# Reading a Binding Surface, One Substitution at a Time

The surface the binder covers on this target is a mixed one. Small, greasy strand residues lie beside loops rich in charge and a helix that offers an arginine and a histidine. The target is a transcription elongation factor from Alphaproteobacteria, possibly a single domain of it, and the binder is an 85-residue minibinder.

Target sequence: MARGTVRMLLRHDLVAMAEVPLDDGRRADLMALDSRGNIIIVEIKVSRADLLGDAKWTDYLRSCDRFYWAIPAGFDTSPLDGEAFLPARTGVIVADRYDAAIVREAHTDPLSSAARKRNTLAFARRAGRRLIGLIDPEAGALS

Starting binder sequence: SDAEKLYKILKKKTLSDEDVDELLELIEKYYGKEFSEEEVEKVRKIVNDPNFRIYLQALAKEYGKRGPFAKLMFRVFLAIIDRIQ

Predicted starting complex, target first:
């Protein structure tokens, strides 16, 4: 699922990274940036219980311009139309192992300049640390 | 054309047995996959699952705006293969 979602995001000029820590101690399943500084968070849900169990998910909205749920292909998306999931704000992505597609667009709520700067820097620094870990595993172990 | 056939199939709410046969013929034509009788029956159920139809229609919109027929055909093939295994 994450692979297919990442591929689709890249098709939309969004470069994604998995498991991104946020300022409030939460961890985004995927965070993506485009060339204009738009920030996207995607939360991957693989079951109805998984979907219903995260009462604090609205905390993610402080760290992104657009928010999407990603669920497996063939899964029932209708629970995400419920008021508890803010269907006027959040989008829906359906994904398999190879690809994904947007089935409901997210509303864009622009971040403040300060929040955009913080999250863009955090993303860039995390991406740099992960790249160094791939190129020089010994250096990655020191961090 | 094969593109018109594919888009027509993907737009339908439900697929007849003839529609499924046409889809399988396209997949065999482009990717050489020969489906067993058991696999054909799985495909008939999968491509008529309303939630899977939503995904296929969303893929058609994604690639209809942005890419050639070959990319859509391949993604439809992979989506089906992923589900029958």
């Amino acid at each position: 699922m994450a692979r297919g979602t990442v591929r689709m995001l890249l098709r939309h000029d969004l470069v994604a990274m998995a498991e991104v820590p946020l300022d409030d101690g939460r961890r985004a399943d995927l965070m993506a940036l485009d060339s204009r500084g738009n920030i996207i968070i995607v939360e991957i849900k693989v079951s109805r219980a998984d979907l219903l169990g995260d009462a604090k998910w609205t905390d993610y909205l402080r760290s992104c311009d657009r928010f999407y749920w990603a669920i497996p292909a063939g899964f029932d998306t209708s629970p995400l139309d419920g008021e508890a999931f803010l269907p006027a704000r959040t989008g829906v992505i359906v994904a398999d192992r190879y690809d994904a597609a947007i089935v409901r667009e997210a509303h864009t709520d622009p971040l403040s300049s300060a929040a955009r700067k913080r999250n863009t820097l955090a993303f860039a620094r995390r991406a740099g640390r992960r790249l160094i870990g791939l190129i020089d595993p010994e250096a990655g172990a020191l961090s | 054309s094969d593109a018109e056939k594919l888009y027509k199939i993907l737009k339908k709410k439900t697929l007849s047995d003839e529609d499924v046969d046409e889809l399988l013929e396209l997949i065999e034509k482009y990717y050489g996959k020969e489906f067993s009788e058991e696999e054909v029956e799985k495909v008939r159920k999968i491509v008529n699952d309303p939630n899977f139809r939503i995904y296929l229609q969303a893929l058609a919109k994604e690639y209809g705006k942005r890419g050639p027929f070959a990319k859509l055909m391949f993604r439809v093939f992979l989506a089906i293969i992923d589900r029958i295994q």

The target's share of the site includes Arg11 and His12 on a helix, the loop residues Ala73 to Asp76 and Asp96 to Asp99, and the strand residues Ala100 to Val103. The binder meets them with two helices. On helix 4, Asn51, Ile54, Tyr55, Glu62 and Tyr63 make contact; on helix 5, Arg75, Leu78 and Asp82 do.

The structures and the rankings here are both computed, and no experiment stands behind them. Each design alters the incumbent, the best design so far, and replaces it only by ranking better.

## 1. Histidine in place of Leu72

What does histidine in place of Leu72, on binder helix 5, change when the leucine has no lasting contact with the target? The design ranks better and becomes the incumbent. His72 does not touch the target either. Elsewhere, binder Phe52 now packs against target Ala73, while binder Arg75 no longer packs on target Asp99. These contacts do not explain the gain.

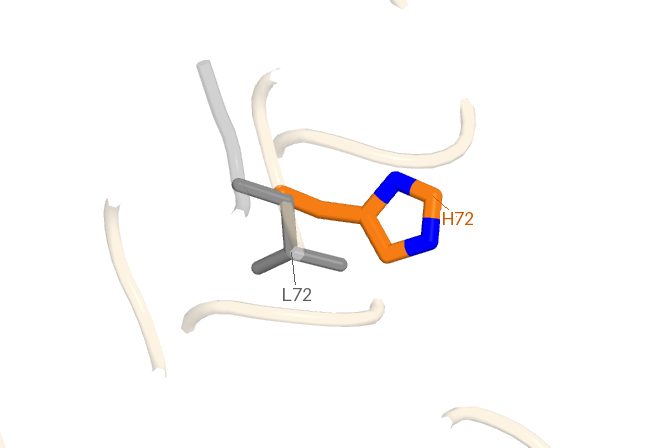
Histidine in place of Leu72, with the old side chain gray and the new one orange; no target residue, which would be blue, is close enough to be drawn. The close-ups each come from a single predicted structure, whose polar contacts are dashed; the text follows the consensus of the predictions, so the two can differ.

## 2. Leucine in place of Phe35

Phe35 sits in a binder loop, away from the target. Does leucine in its place matter? The calculation disfavors it, and the incumbent stays. Leu35 makes no contact of its own, but binder Arg75 loses its salt bridge with target Asp99, which may be part of the reason.

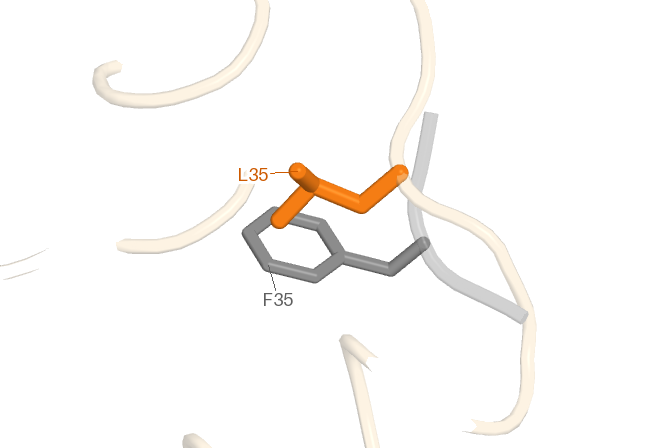
Leucine in place of Phe35; no target residue is close enough to be drawn.

## 3. Methionine in place of Asn51

On binder helix 4, Asn51 rests against target Gly74, Phe75 and Asp76. Can methionine in place of Asn51 do the same job? This design ranks worse than the incumbent, although Met51 touches the same three residues. The contacts leave the drop unexplained; methionine's lack of a polar amide is one possible cause.

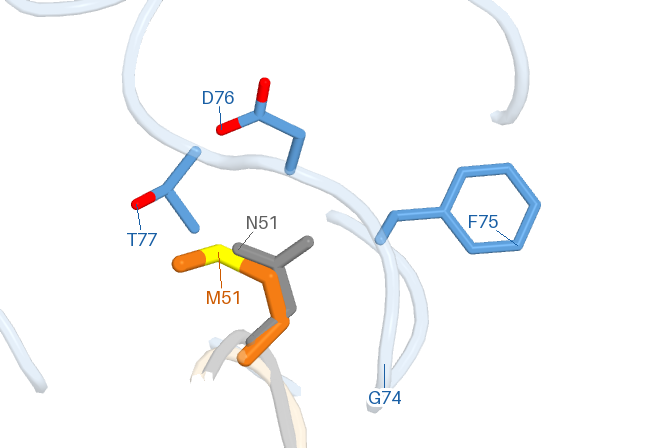
Methionine in place of Asn51, near target Gly74, Phe75, Asp76 and Thr77.

## 4. Glutamate in place of Leu59

Leu59, on binder helix 4, packs against target Asp99 and Ala101. What follows from glutamate in place of Leu59? The design ranks far lower, and the model cannot place it on the target with any confidence. A likely reason is charge: glutamate brings a negative group close to the negative Asp99.

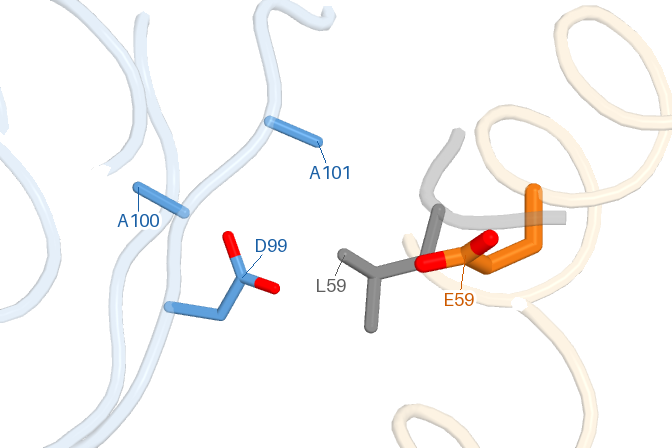
Glutamate in place of Leu59, laid onto the earlier design's pose, near target Asp99, Ala100 and Ala101.

## 5. Asparagine in place of Glu25

Does asparagine in place of Glu25, on binder helix 2 and clear of the target, have any effect? The calculation neither favors nor disfavors it: the design ranks about level, so the incumbent stays. Asn25 makes no target contact, which fits the flat result.

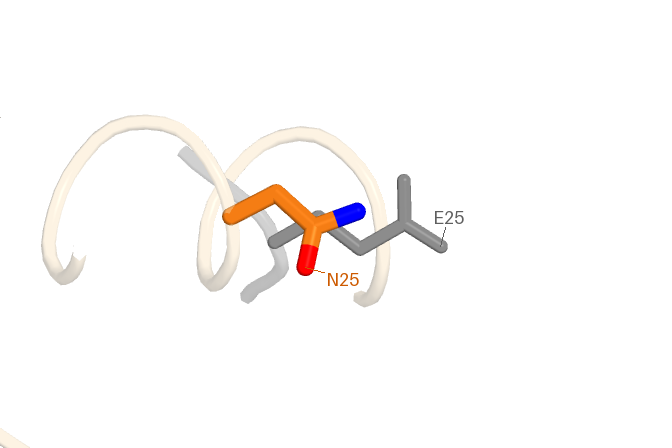
Asparagine in place of Glu25; no target residue is close enough to be drawn.

## 6. Aspartate in place of Glu62, glutamate in place of Asp82

Two acids change length here: aspartate in place of Glu62 and glutamate in place of Asp82. Glu62 holds a salt bridge with target Arg11 and a hydrogen bond to His12; Asp82 pairs with target Arg97, packs on Tyr98 and lies uneasily near the negative Asp96. How does the pair fare?

It ranks far better and is the new incumbent. Asp62 keeps both of its partners, and Glu82 keeps Arg97 and Tyr98 while also packing on Asp96. The longer acid may reach over the loop more fully, but the two substitutions cannot be credited separately.

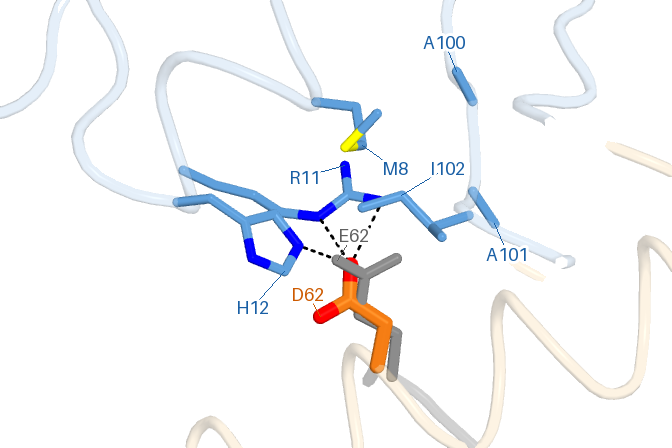
Aspartate in place of Glu62, near target Met8, Arg11, His12, Ala100, Ala101 and Ile102.

## 7. Leucine in place of Phe52, lysine in place of Glu82

What if leucine in place of Phe52, which packs on target Ala73, is joined by lysine in place of Glu82, the partner of target Arg97? The calculation strongly disfavors the design. Leu52 still packs on Ala73, and on Gly74 too, but Lys82 is left with Tyr98 alone. Lysine cannot pair with an arginine of the same charge, a plausible cause, though the pair is not separated.

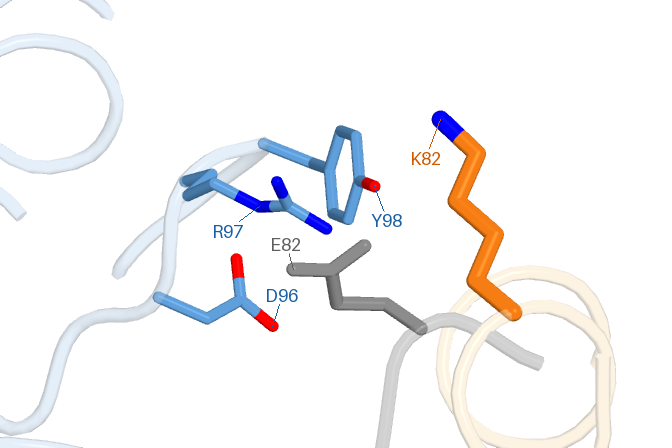
Lysine in place of Glu82, near target Asp96, Arg97 and Tyr98.

## 8. Methionine in place of Leu59, phenylalanine in place of Glu82

Can methionine in place of Leu59, which packs on target Asp99 and Ala101, work alongside phenylalanine in place of Glu82, with its salt bridge to Arg97? The design ranks far worse. Met59 keeps both of its contacts, whereas Phe82 has none that last. The lost charge at 82 is the likelier culprit, but the test does not isolate it.

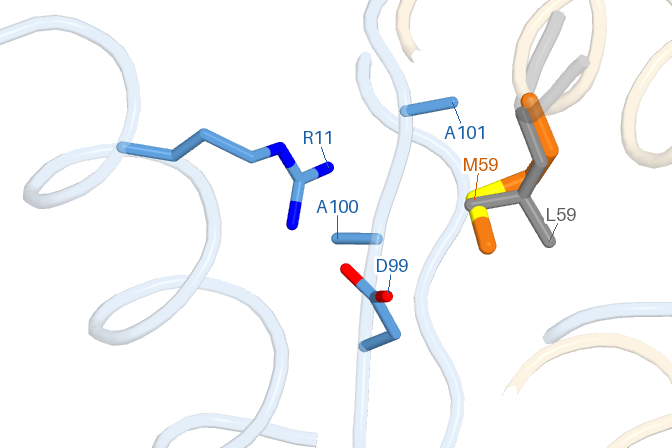
Methionine in place of Leu59, near target Arg11, Asp99, Ala100 and Ala101.

## 9. Tyrosine in place of Phe52

Is tyrosine in place of Phe52, which packs on target Ala73, an improvement when made alone? It ranks lower than the incumbent. Tyr52 packs on both Ala73 and Gly74, yet binder Glu82 loses its salt bridge with target Arg97 and ends up near the like-charged Asp96. That distant loss may outweigh the local gain.

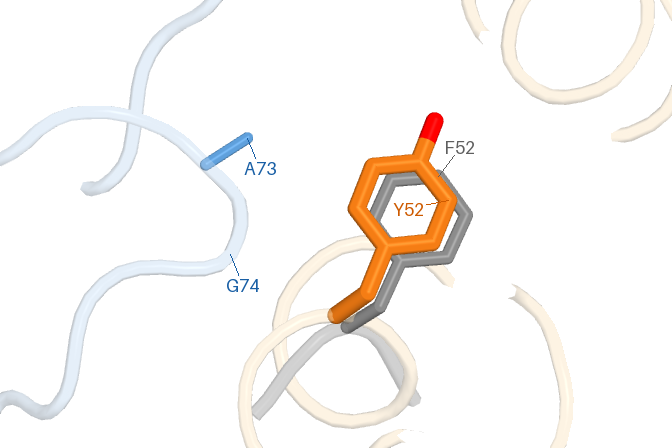
Tyrosine in place of Phe52, near target Ala73 and Gly74.

## 10. Arginine in place of Tyr55, serine in place of Ala79

Tyr55 lies against target Ala73, Val94, Asp96, Ala100 and Ala101, with hydrogen bonds to Asp96 and the backbone of Asp99. Ala79 only brushes Asp96. What do arginine in place of Tyr55 and serine in place of Ala79 do together? The design ranks far lower, with no trustworthy placement. Arginine lacks the aromatic ring that fills this spot, a probable factor, though the two changes come together.

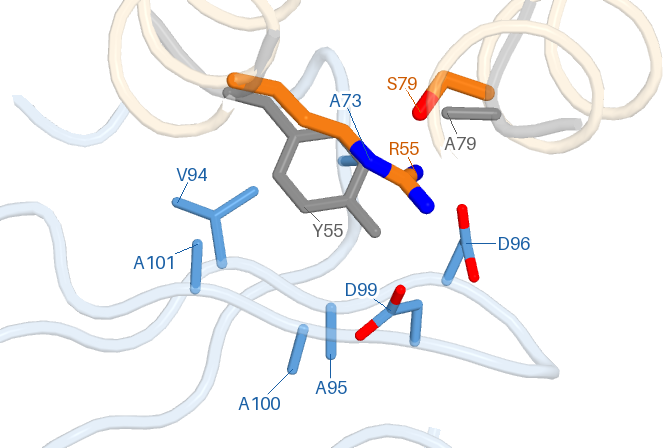
Arginine in place of Tyr55 and serine in place of Ala79, laid onto the earlier design's pose, near target residues including Ala73, Val94, Asp96 and Asp99.

## 11. Four substitutions on helix 4

Could helix 4 take four substitutions at once: aspartate in place of Asn51, glutamine in place of Tyr55, methionine in place of Ala58 and leucine in place of Asp62? Asn51 packs on target Gly74, Phe75 and Asp76; Tyr55 has the broad contacts just described; Ala58 lightly meets Ala101, Ile102 and Val103; Asp62 binds Arg11 and His12.

The calculation disfavors the set by a wide margin, and again the model finds no reliable pose. Leucine carries no charge to answer Arg11, which may contribute, but no single change can be blamed.

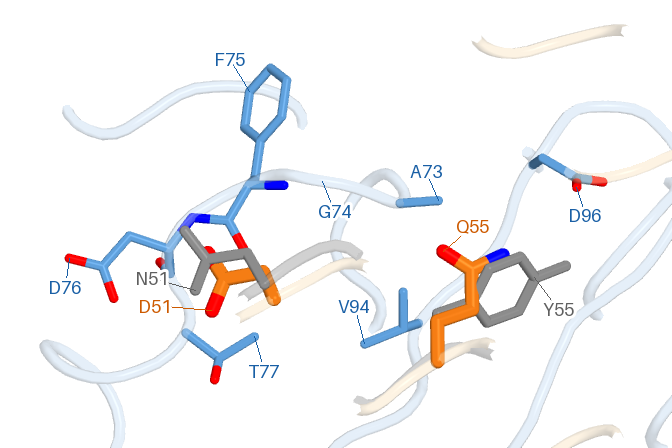
Glutamine in place of Tyr55 and aspartate in place of Asn51, laid onto the earlier design's pose, near target residues including Ala73, Gly74, Phe75 and Asp96.

## 12. Valine in place of Asn51, phenylalanine in place of Tyr55

How much rests on polar groups if valine in place of Asn51 and phenylalanine in place of Tyr55 keep the side chains otherwise modest or aromatic? Asn51 packs on target Gly74, Phe75 and Asp76, and Tyr55 hydrogen-bonds to Asp96 and the Asp99 backbone. The design ranks far worse, without a dependable pose. Phenylalanine has no hydroxyl to make those bonds, a likely but unisolated reason.

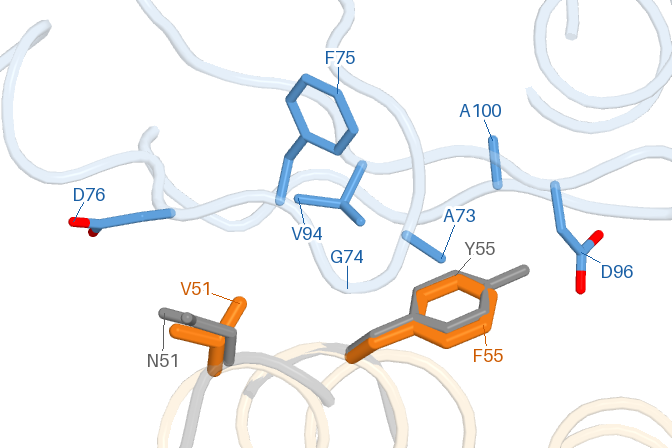
Phenylalanine in place of Tyr55 and valine in place of Asn51, near target residues including Ala73, Gly74, Phe75 and Asp96.

## 13. Isoleucine in place of Tyr63

Tyr63, on binder helix 4, packs on target Arg11 and Asp99 and hydrogen-bonds to both. Will isoleucine in place of Tyr63 serve? It ranks far below the incumbent. Ile63 keeps no lasting contact, and the salt bridge that binder Arg75 regains with Asp99 does not make up for it. Isoleucine's side chain cannot hydrogen-bond, which probably matters here.

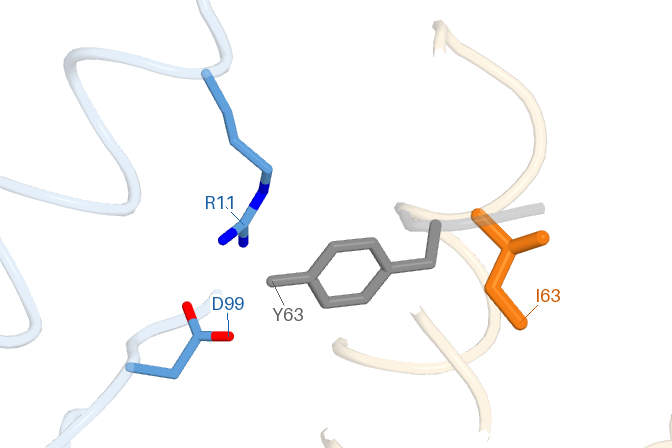
Isoleucine in place of Tyr63, near target Arg11 and Asp99.

## 14. Phenylalanine in place of Arg66

Binder Arg66, in a loop, packs on target Arg11 and hydrogen-bonds to its backbone, despite the like charges. Does phenylalanine in place of Arg66 relieve that tension profitably? The design ranks worse. Phe66 packs on Arg11 and His12, but it cannot replace the hydrogen bond, which may explain the loss.

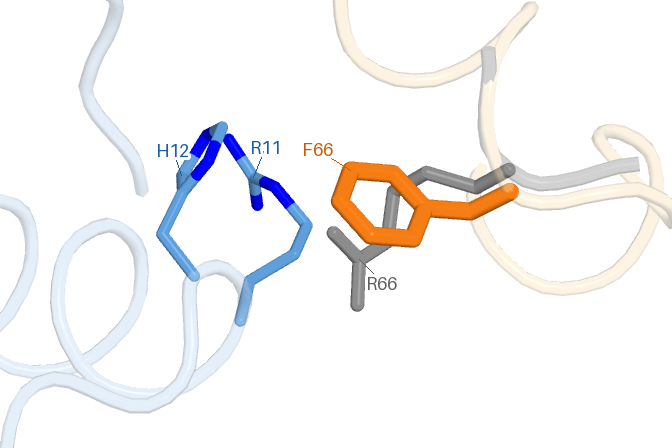
Phenylalanine in place of Arg66, near target Arg11 and His12.

## 15. Leucine in place of Arg66

What about leucine in place of Arg66, giving up the same contacts with target Arg11? The calculation disfavors it heavily. Leu66 packs on Arg11 only, and binder Glu82 loses its salt bridge with target Arg97. Like phenylalanine, leucine offers no side-chain hydrogen bond, a plausible shared weakness.

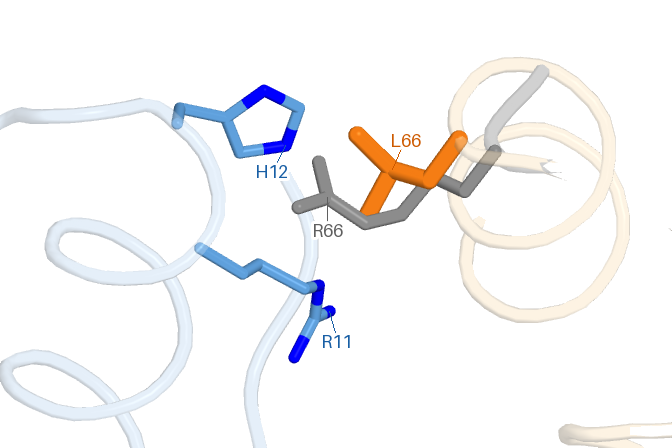
Leucine in place of Arg66, near target Arg11 and His12.

## 16. Proline in place of Asp62

Asp62 pairs with target Arg11 and hydrogen-bonds to His12 from the middle of the interface. Can the binder accept proline in place of Asp62? It ranks lower, and the incumbent holds. Pro62 has no lasting target contact, and binder Tyr63 loses its hydrogen bond to Asp99. Proline has no charge to offer Arg11, the simplest likely reason.

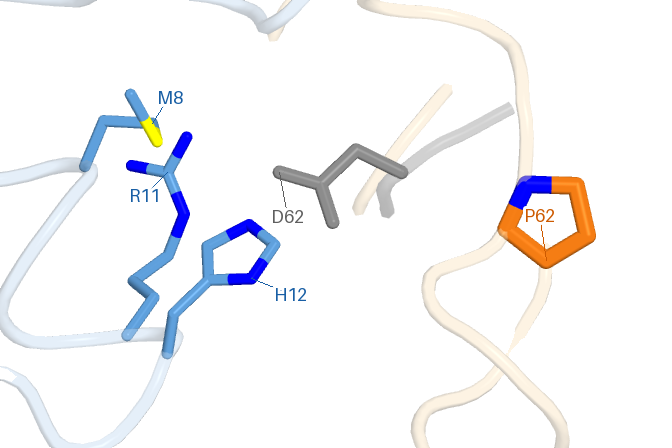
Proline in place of Asp62, near target Met8, Arg11 and His12.

## 17. Four substitutions across the binder

Tyrosine in place of Phe52 returns, now with lysine in place of Thr14, glutamate in place of Arg83 and methionine in place of Ile84. Phe52 packs on target Ala73, Arg83 grazes Ala73 and Gly74, and the other two touch nothing. Does the company change the result?

The design ranks better and takes over as the incumbent. Tyr52 packs on Ala73 and Gly74, and Glu83 now lies lightly by Arg97, an opposite charge that may help. Binder Asn51, Tyr55 and His72 gain hydrogen bonds to the Gly74 backbone, the Ala100 backbone and Tyr98, while Arg66 loses its contacts with Arg11. Since tyrosine alone ranks worse, the credit belongs to the set.

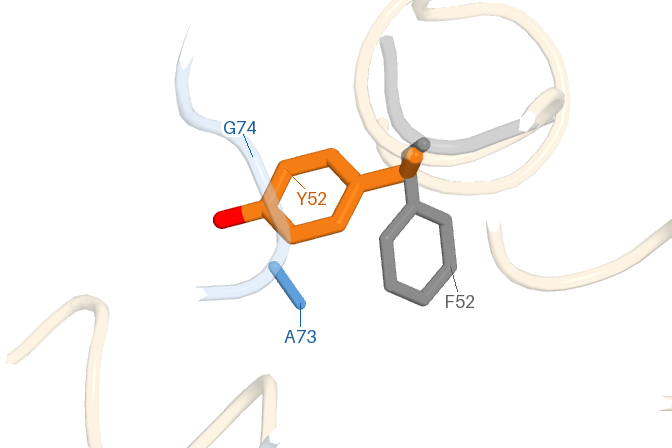
Tyrosine in place of Phe52, near target Ala73 and Gly74.

## 18. Isoleucine in place of Tyr63, on the new incumbent

Does isoleucine in place of Tyr63 fare differently in this new setting, where the tyrosine packs on target Arg11 and hydrogen-bonds to Arg11 and Asp99? It is disfavored again, though less severely. Ile63 still packs on Arg11, but it cannot form the tyrosine's hydrogen bonds, the probable cost.

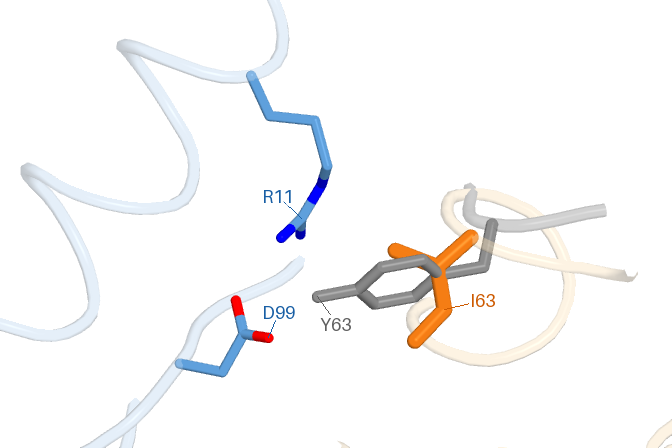
Isoleucine in place of Tyr63, near target Arg11 and Asp99.

## The design that stands

The best design overall is the one with the four substitutions across the binder, built on His72, Asp62 and Glu82. It ranks far better than the starting design, and its modelled interface is a confident one.

Final binder sequence: SDAEKLYKILKKKKLSDEDVDELLELIEKYYGKEFSEEEVEKVRKIVNDPNYRIYLQALAKDYGKRGPFAKHMFRVFLAIIEEMQ

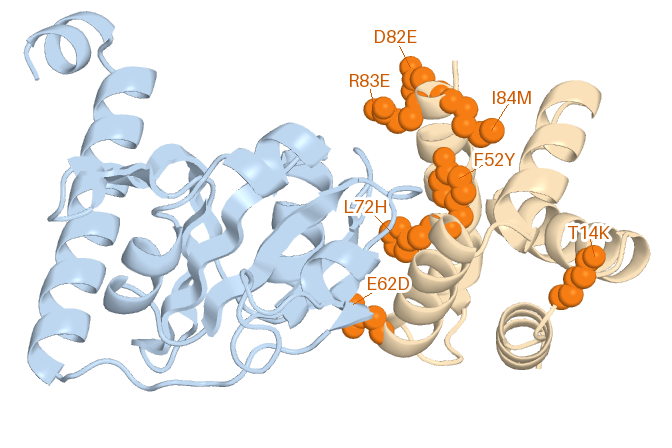
The whole final complex, with the target pale blue, the binder pale orange, and the side chains that differ from the start shown as orange spheres.

## What this target wants from a binder

The predictions favor a binder whose helix 4 carries most of the interface. At 55, keep tyrosine: arginine, glutamine and phenylalanine all appear in designs that rank far worse, though always with other changes. At 63, tyrosine is better supported, since isoleucine alone loses twice. Both positions seem to want an aromatic ring that can also hydrogen-bond.

At 62, facing target Arg11 and His12, an acid is favored; proline alone ranks worse, and leucine fails within a larger set. At 82, glutamate suits target Arg97, while lysine and phenylalanine sit in designs that fall far behind, each beside a second change. At 59, a greasy side chain fits and glutamate is strongly disfavored; methionine remains unresolved. Asparagine is the safer choice at 51, where methionine alone ranks worse.

Two positions depend on their surroundings. Tyrosine at 52 ranks better only in company. Arginine at 66 outranks phenylalanine and leucine, yet the best design does without its contacts with Arg11. Histidine at 72 is favored, and in the final model it reaches target Tyr98.

Above all, avoid placing negative charge near Asp99, positive charge near Arg97, or purely greasy side chains where Tyr55, Asp62 and Tyr63 meet polar partners.